# A nanobody against a GH26 domain-containing protein

The target is a bacterial GH26 domain-containing protein, or possibly one domain of it: MLWDIDRNQEIGTIPHPDGWKALSERLDPAEFQAIIDELNSKIDGSKIQTSSWMPGADWTGTAYQAIYEKAARFDTQLAAKLFGLMVWYTFMQRDEYWAFGRFEKDGVPIEGLTYFRVDP

Starting nanobody, numbered sequentially along the chain: QVQLQESGGGLVQAGGSLRLSCAASGTTYIIIMMGWYRQAPGKERELVAGILSAGLKSYADSVKSRFTISRDNAKNTVYLQMNSLKPEDTAVYYCAATLGSYLSLGYWGQGTQVTVSS

A model of the two together, with the target as the first chain:
Amino acid sequence: MLWDIDRNQEIGTIPHPDGWKALSERLDPAEFQAIIDELNSKIDGSKIQTSSWMPGADWTGTAYQAIYEKAARFDTQLAAKLFGLMVWYTFMQRDEYWAFGRFEKDGVPIEGLTYFRVDP
Amino acid sequence: QVQLQESGGGLVQAGGSLRLSCAASGTTYIIIMMGWYRQAPGKERELVAGILSAGLKSYADSVKSRFTISRDNAKNTVYLQMNSLKPEDTAVYYCAATLGSYLSLGYWGQGTQVTVSS
Repeated sequence: MLWDIDRNQEIGTIPHPDGWKALSERLDPAEFQAIIDELNSKIDGSKIQTSSWMPGADWTGTAYQAIYEKAARFDTQLAAKLFGLMVWYTFMQRDEYWAFGRFEKDGVPIEGLTYFRVDP
Repeated sequence: QVQLQESGGGLVQAGGSLRLSCAASGTTYIIIMMGWYRQAPGKERELVAGILSAGLKSYADSVKSRFTISRDNAKNTVYLQMNSLKPEDTAVYYCAATLGSYLSLGYWGQGTQVTVSS
């Protein structure tokens, strides 16, 4: 479950419907599920997750490669945005509640969202 | 169960400094996110700064470089060092926390007044 702290309510929607359509239409169901399973393996047991740090630097041989090649059609910037949507969707589907925001590390802004555990 | 207690507000001249503290009690868990909101008369409440238990920080653009958030995880205490204070920083400052079991609603009831005179 995603939680909007500022509005004190659950979020039930996916932003950027064109990007979400590209993910759902261009990935095979098995590829889509493999991405969700890989993301969930990283989220399980954690309390804080930063989306840009989850895949590492090299997507080759990972479930995330299909986002780059098939959903984003080799557009690196689009691939990063579509990956962010997969992370958002993954947190929406979890049983526990997660809030999110934009953070910095050592004074440097972090690309993408950071998710952290909450209970409404 | 969880109680938040703010302290450190007061009256200060422009260009001065204050340090706010907020201690959480009633839990043995490390609070994942702590931070500060403020509300000036006639304005909506705004986030000033937040800090995660992992040390990641977030600041409002209006206070960046002048304010520094920090925390002591062992004490469940968050601090806001406010430097180079301006009259527009005048507000009631509210502590905020997010817990694995609760959102803290208690921080709304009290707050600490910060007044910056020119």

All structures and binding outcomes here were computed, not measured experimentally.

## The CDR loops and the target surface around F116

The first variant, I32N/Y59E/T98A, was predicted to be very damaging compared with the starting baseline. No reliable pose emerged. I32 in CDR1 had rested against target K47, I48 and F116, and Y59 in CDR2 against target E104, while T98 in CDR3 made little contact. Asparagine may have suited that largely nonpolar patch poorly, and the new glutamate may have repelled E104.

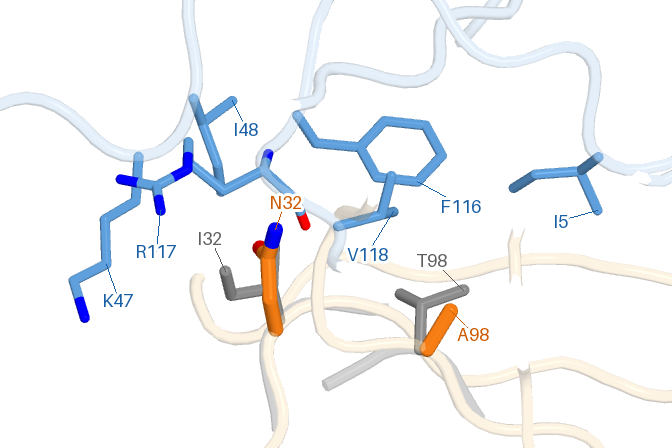
I32N and T98A laid onto the earlier pose near target I48, F116 and V118, with old side chains gray, new ones orange and target residues blue. These views use one predicted model apiece and draw its polar contacts as dashes; only those that persist from model to model count as bonds in the text.

With S53H/L56N/Y59F, the modelled interaction became much weaker, and the binder's placement was again uncertain. L56 in CDR2 had lain against target F103, K105 and I110, so a polar replacement plausibly cost hydrophobic contact, although the other mutations may have contributed.

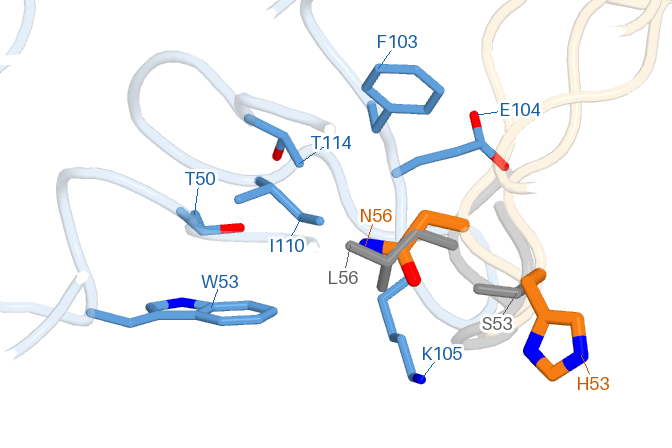
L56N and S53H near target W53, F103, K105 and I110.

M33F/T98I/L103F was expected to help and became the baseline. In CDR1, methionine 33 had packed only against target F116, whereas phenylalanine also reached target I5 and F103. I98 settled against target V118, which threonine had only grazed. This added nonpolar contact probably outweighed the loss of position 103's contact with target W3 and of the salt bridge from framework K64 to target E104.

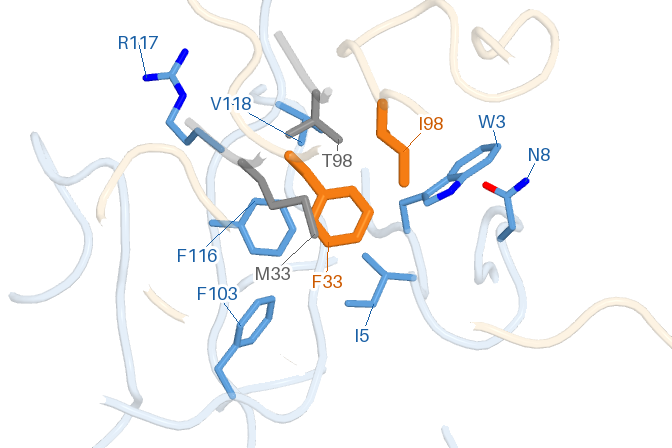
T98I and M33F near target I5, F103, F116 and V118.

A54L/S101D/Y102W was predicted to bind far more weakly. L54 in CDR2 gained packing against target I48, while CDR3 positions 101 and 102 lost only glancing contacts with target Y97 and P120. These changes do not explain so large a drop.

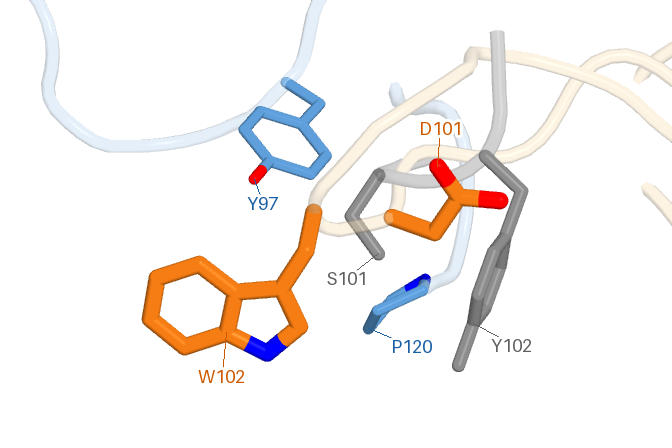
S101D and Y102W near target Y97 and P120.

I32F/F33Y/Y59S was expected to hurt badly. Phenylalanine 32 merely brushed target F116, where isoleucine had packed, suggesting a poor fit for the ring. Y33 kept target I5 and F116 but not F103, and the short S59 no longer reached target E104.

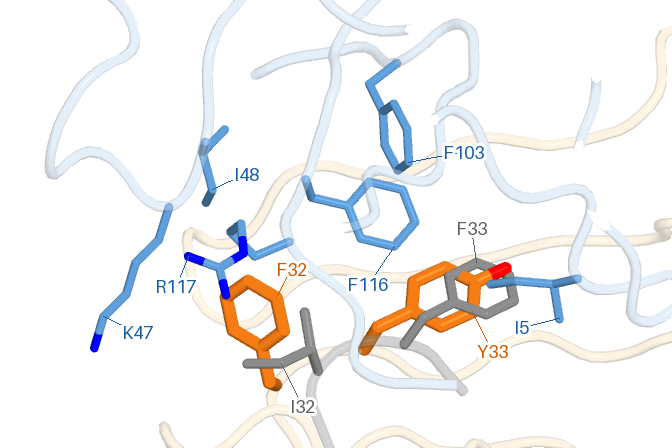
I32F and F33Y near target K47, I5, F103 and F116.

The modelled interaction weakened sharply with L52F/L99V/S101I, leaving no trustworthy pose. The two CDR3 positions had been peripheral, but L52 in CDR2 had nestled among target I48, F103 and F116. A rigid ring may have been too bulky there.

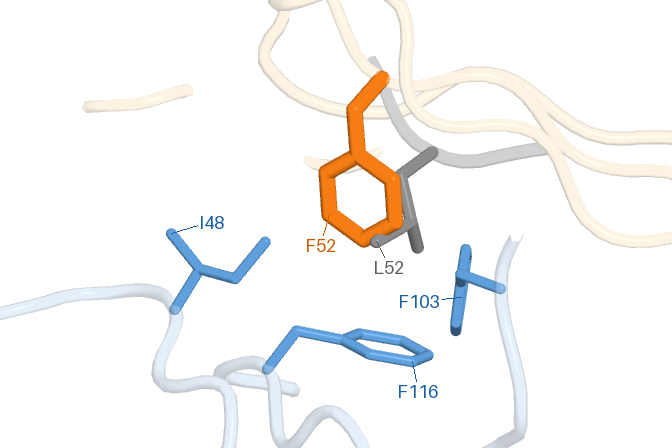
L52F near target I48, F103 and F116.

## CDR3, CDR2 and the target's loops

Y29F/G100S was predicted to be severely damaging. The backbone hydrogen bond between G100 in CDR3 and target V118 disappeared, F29 in CDR1 made no lasting contact, and binder F33 lost target F103. The binder may have shifted, but neither mutation was tested alone.

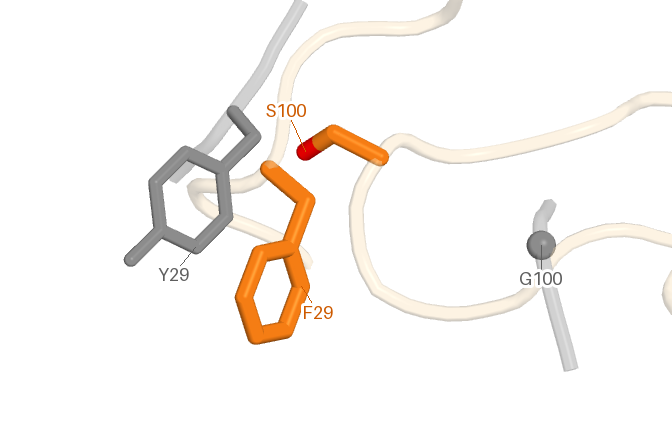
G100S and Y29F, with the old binder laid onto the new pose and no target residue close enough to draw.

K57T/S58K/Y102G was predicted to bind more tightly and was carried forward. In CDR2, K58 kept serine's contacts with target F103 and the R102 backbone, and added packing on target I5 and a salt bridge to target D6. Lysine's long nonpolar stem and charged tip probably suited this mixed surface. T57 preserved the backbone hydrogen bond to target E104, G102 made no stable contact, and binder K64 regained its salt bridge.

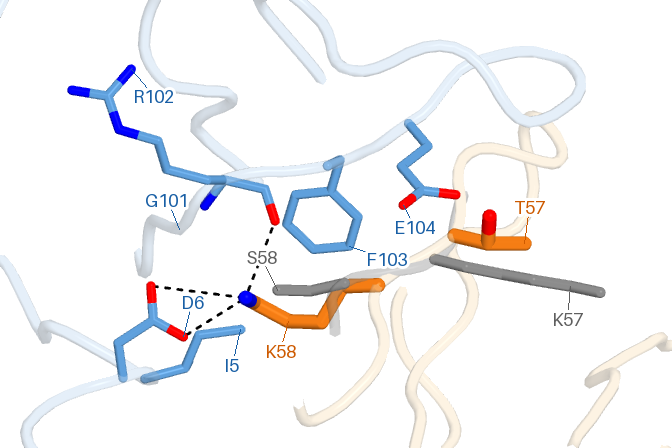
S58K and K57T near target I5, D6, R102, F103 and E104.

G100A/S101R/G102R was predicted to be tolerated, with no real gain, so the baseline stayed. A100 retained the backbone bond to target V118 and added packing against target Y97 and D119, showing that glycine was not required in the model. Neither arginine engaged the target steadily, and position 101 lost its contact with Y97.

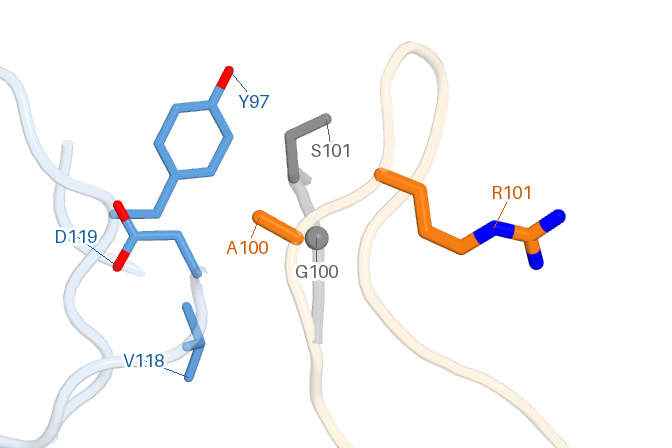
G100A and S101R near target Y97, V118 and D119.

I32W/I98L/G102Y weakened the modelled interaction. Tryptophan 32 kept target K47 but lost I48 and F116. L98 added target F116 to its V118 contact, and Y102 made a backbone hydrogen bond to target Y97, but these gains apparently did not make up for the losses.

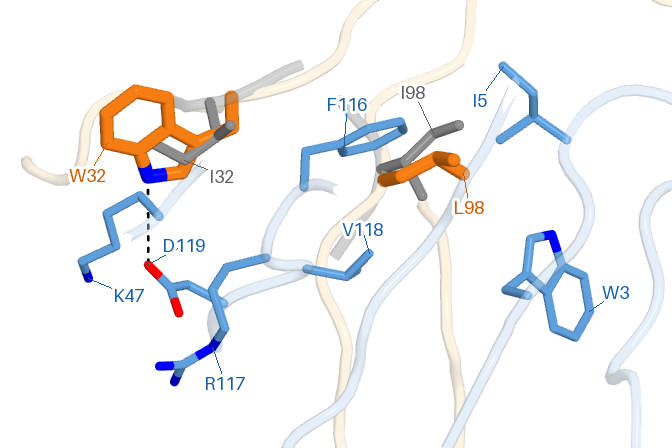
I32W and I98L near target K47, F116 and V118.

## CDR1 and the target's chain ends

F33Y/G106F was predicted to be advantageous and became the next baseline. Y33 kept the ring contacts with target I5, F103 and F116, while F106 in CDR3 reached target N8, which glycine had not. Binder Y29 now packed on target D119 and hydrogen-bonded to the P120 backbone, although binder K58 and G100 lost their bonds to the target R102 and V118 backbones. F33Y had also appeared in a much weaker prediction, so its effect could not be separated from its companions'.

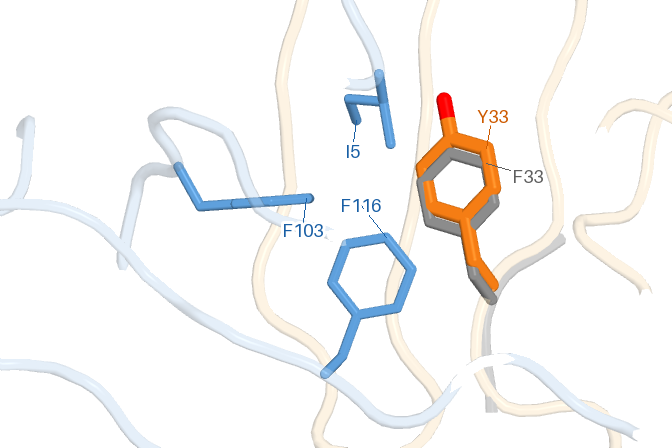
F33Y near target I5, F103 and F116.

I31V/L52P was expected to hurt greatly. Proline 52 held target F103 and F116 but lost I48, and it may also have constrained the CDR2 backbone. In CDR1, V31 lost a faint contact with target D119, and nearby Y29 let go of target D119 and P120.

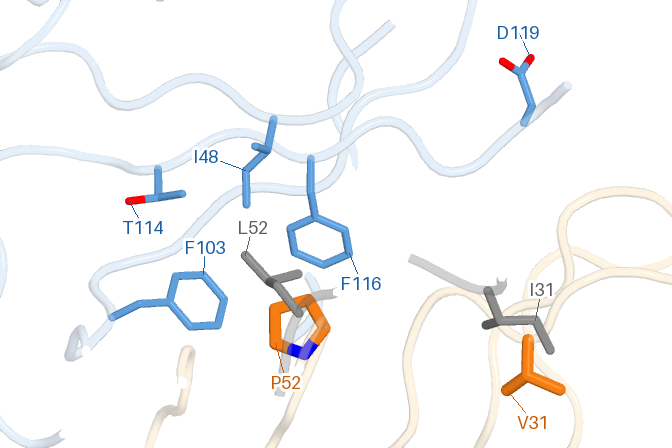
L52P and I31V near target I48, F103, F116 and D119.

Y33G/K58R/Y59R was predicted to bind more weakly. Glycine 33 gave up all of the ring's packing, and binder Y29 again left the target's C-terminus. R58 kept the salt bridge to target D6 but lost I5, while R59 formed one with target E104. The extra charge pairing seemingly could not replace the nonpolar contact.

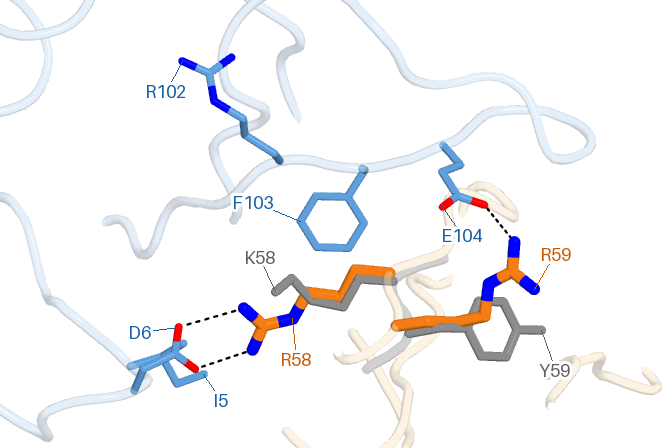
K58R and Y59R near target I5, D6, F103 and E104.

## The hydrophobic patch and its rim

For I32V/Y33K/I98V, the modelled interaction became far weaker and no dependable pose was found. All three original side chains had packed on target F116. Shortening both isoleucines while bringing a charge to this nonpolar surface probably disrupted the fit.

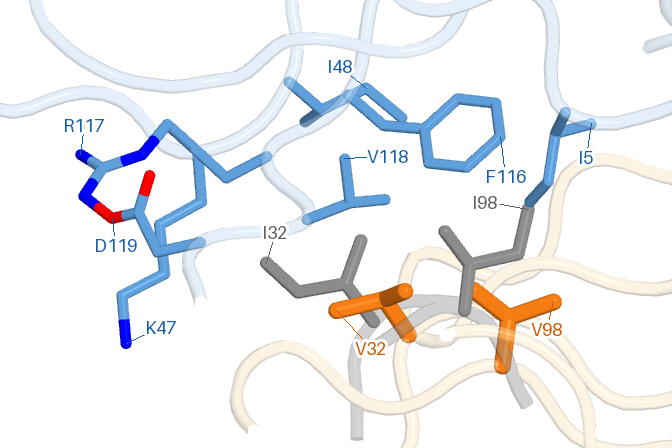
I32V and I98V near target I5, I48, F116 and V118.

Y29S/I32A/L52Y was predicted to be highly damaging. S29 and A32 made no steady contact, abandoning target D119 and P120 and the patch around K47, I48 and F116. Y52 retained target I48 and F116 but lost F103. Small side chains likely left gaps that the larger ring could not compensate for.

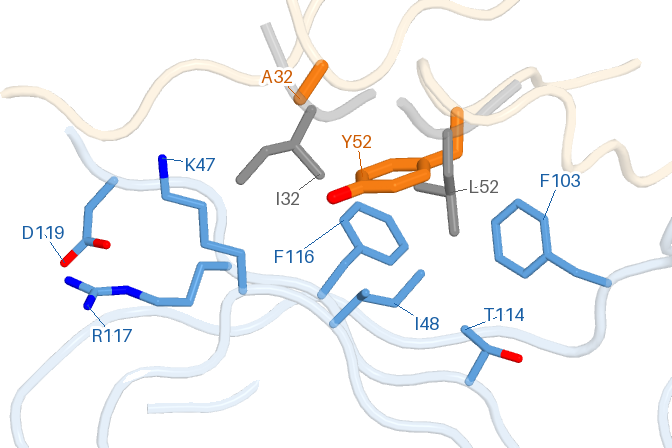
L52Y and I32A near target K47, I48, F103 and F116.

L52F/L99K/L105Y was expected to bind much more weakly, with no convincing pose. L99 had hardly touched the target, whereas L105 in CDR3 had packed on target W3, Y97 and V118. Either new ring may have crowded its site, and L52F had now featured twice without a reliable pose.

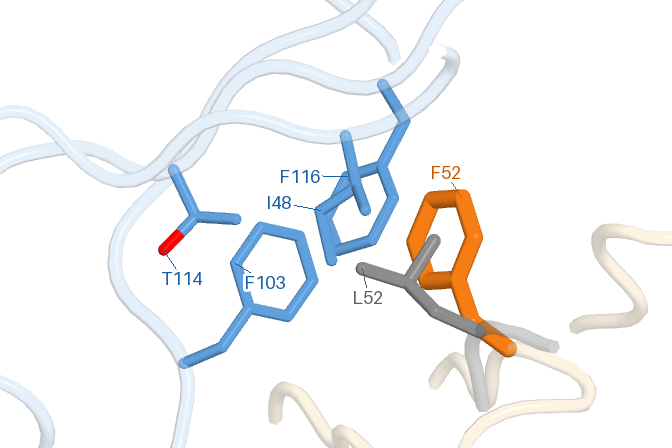
L52F near target I48, F103 and F116.

T57H/G100M/L105V left predicted binding essentially unchanged and was not adopted. H57 kept the backbone bond to target E104 and added contacts with target D106 and G107. M100 kept glycine's backbone bond, by now to target D119, and packed on target Y97, V118 and P120. V105 lost target Y97. More contacts at the rim brought no clear benefit.

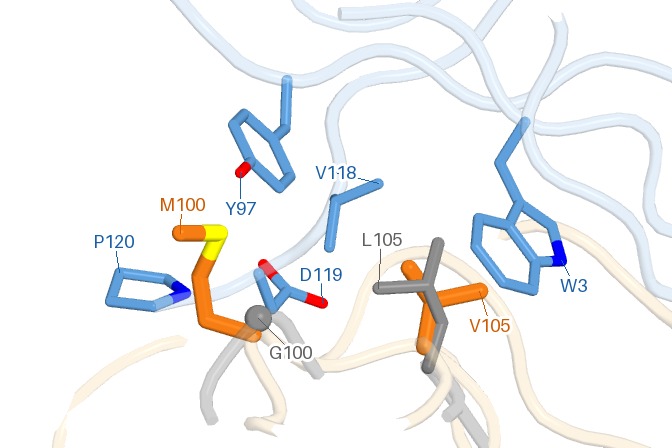
G100M and L105V near target W3, Y97, V118, D119 and P120.

## What the target wants from a binder

The best design carried M33Y/K57T/S58K/T98I/Y102G/L103F/G106F. It had a confidently modelled interface and was predicted to bind far more tightly than the start.

Its sequence: QVQLQESGGGLVQAGGSLRLSCAASGTTYIIIYMGWYRQAPGKERELVAGILSAGLTKYADSVKSRFTISRDNAKNTVYLQMNSLKPEDTAVYYCAAILGSGFSLFYWGQGTQVTVSS

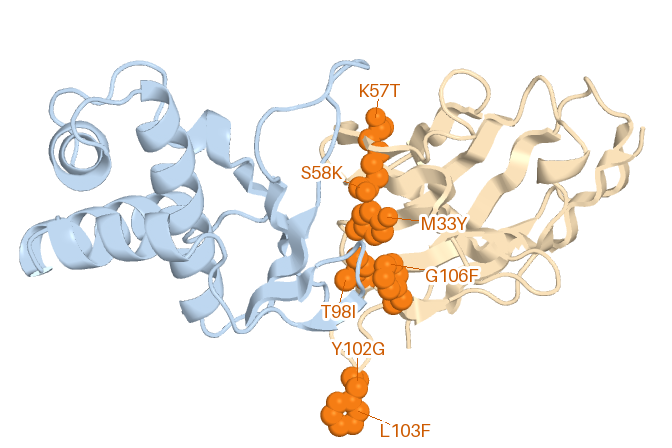
The whole final complex, with the target pale blue, the binder pale orange and side chains that differ from the start as orange spheres.

The predictions favor close nonpolar packing over target I5, I48, F103, F116 and V118. On the binder, that means isoleucine at 32 and 98, an aromatic ring at 33, and leucine at 52 and 56. Around this core, they favor K58 and K64 opposite target D6 and E104, Y29 at the target's C-terminus, an aliphatic residue at 105 against target W3, and possibly F106 against target N8. Binder positions 57 and 100 hydrogen-bond through the backbone and accepted several side chains, although serine at 100 appeared in a much weaker prediction.

The predictions argue against replacing binder I32 or L52, since every variant that did so fared worse, whether the new residue was larger or smaller. They also discourage glycine or lysine at 33, and giving up core packing for contacts at the rim. Because the mutations came in groups, these preferences for single positions remain inferences.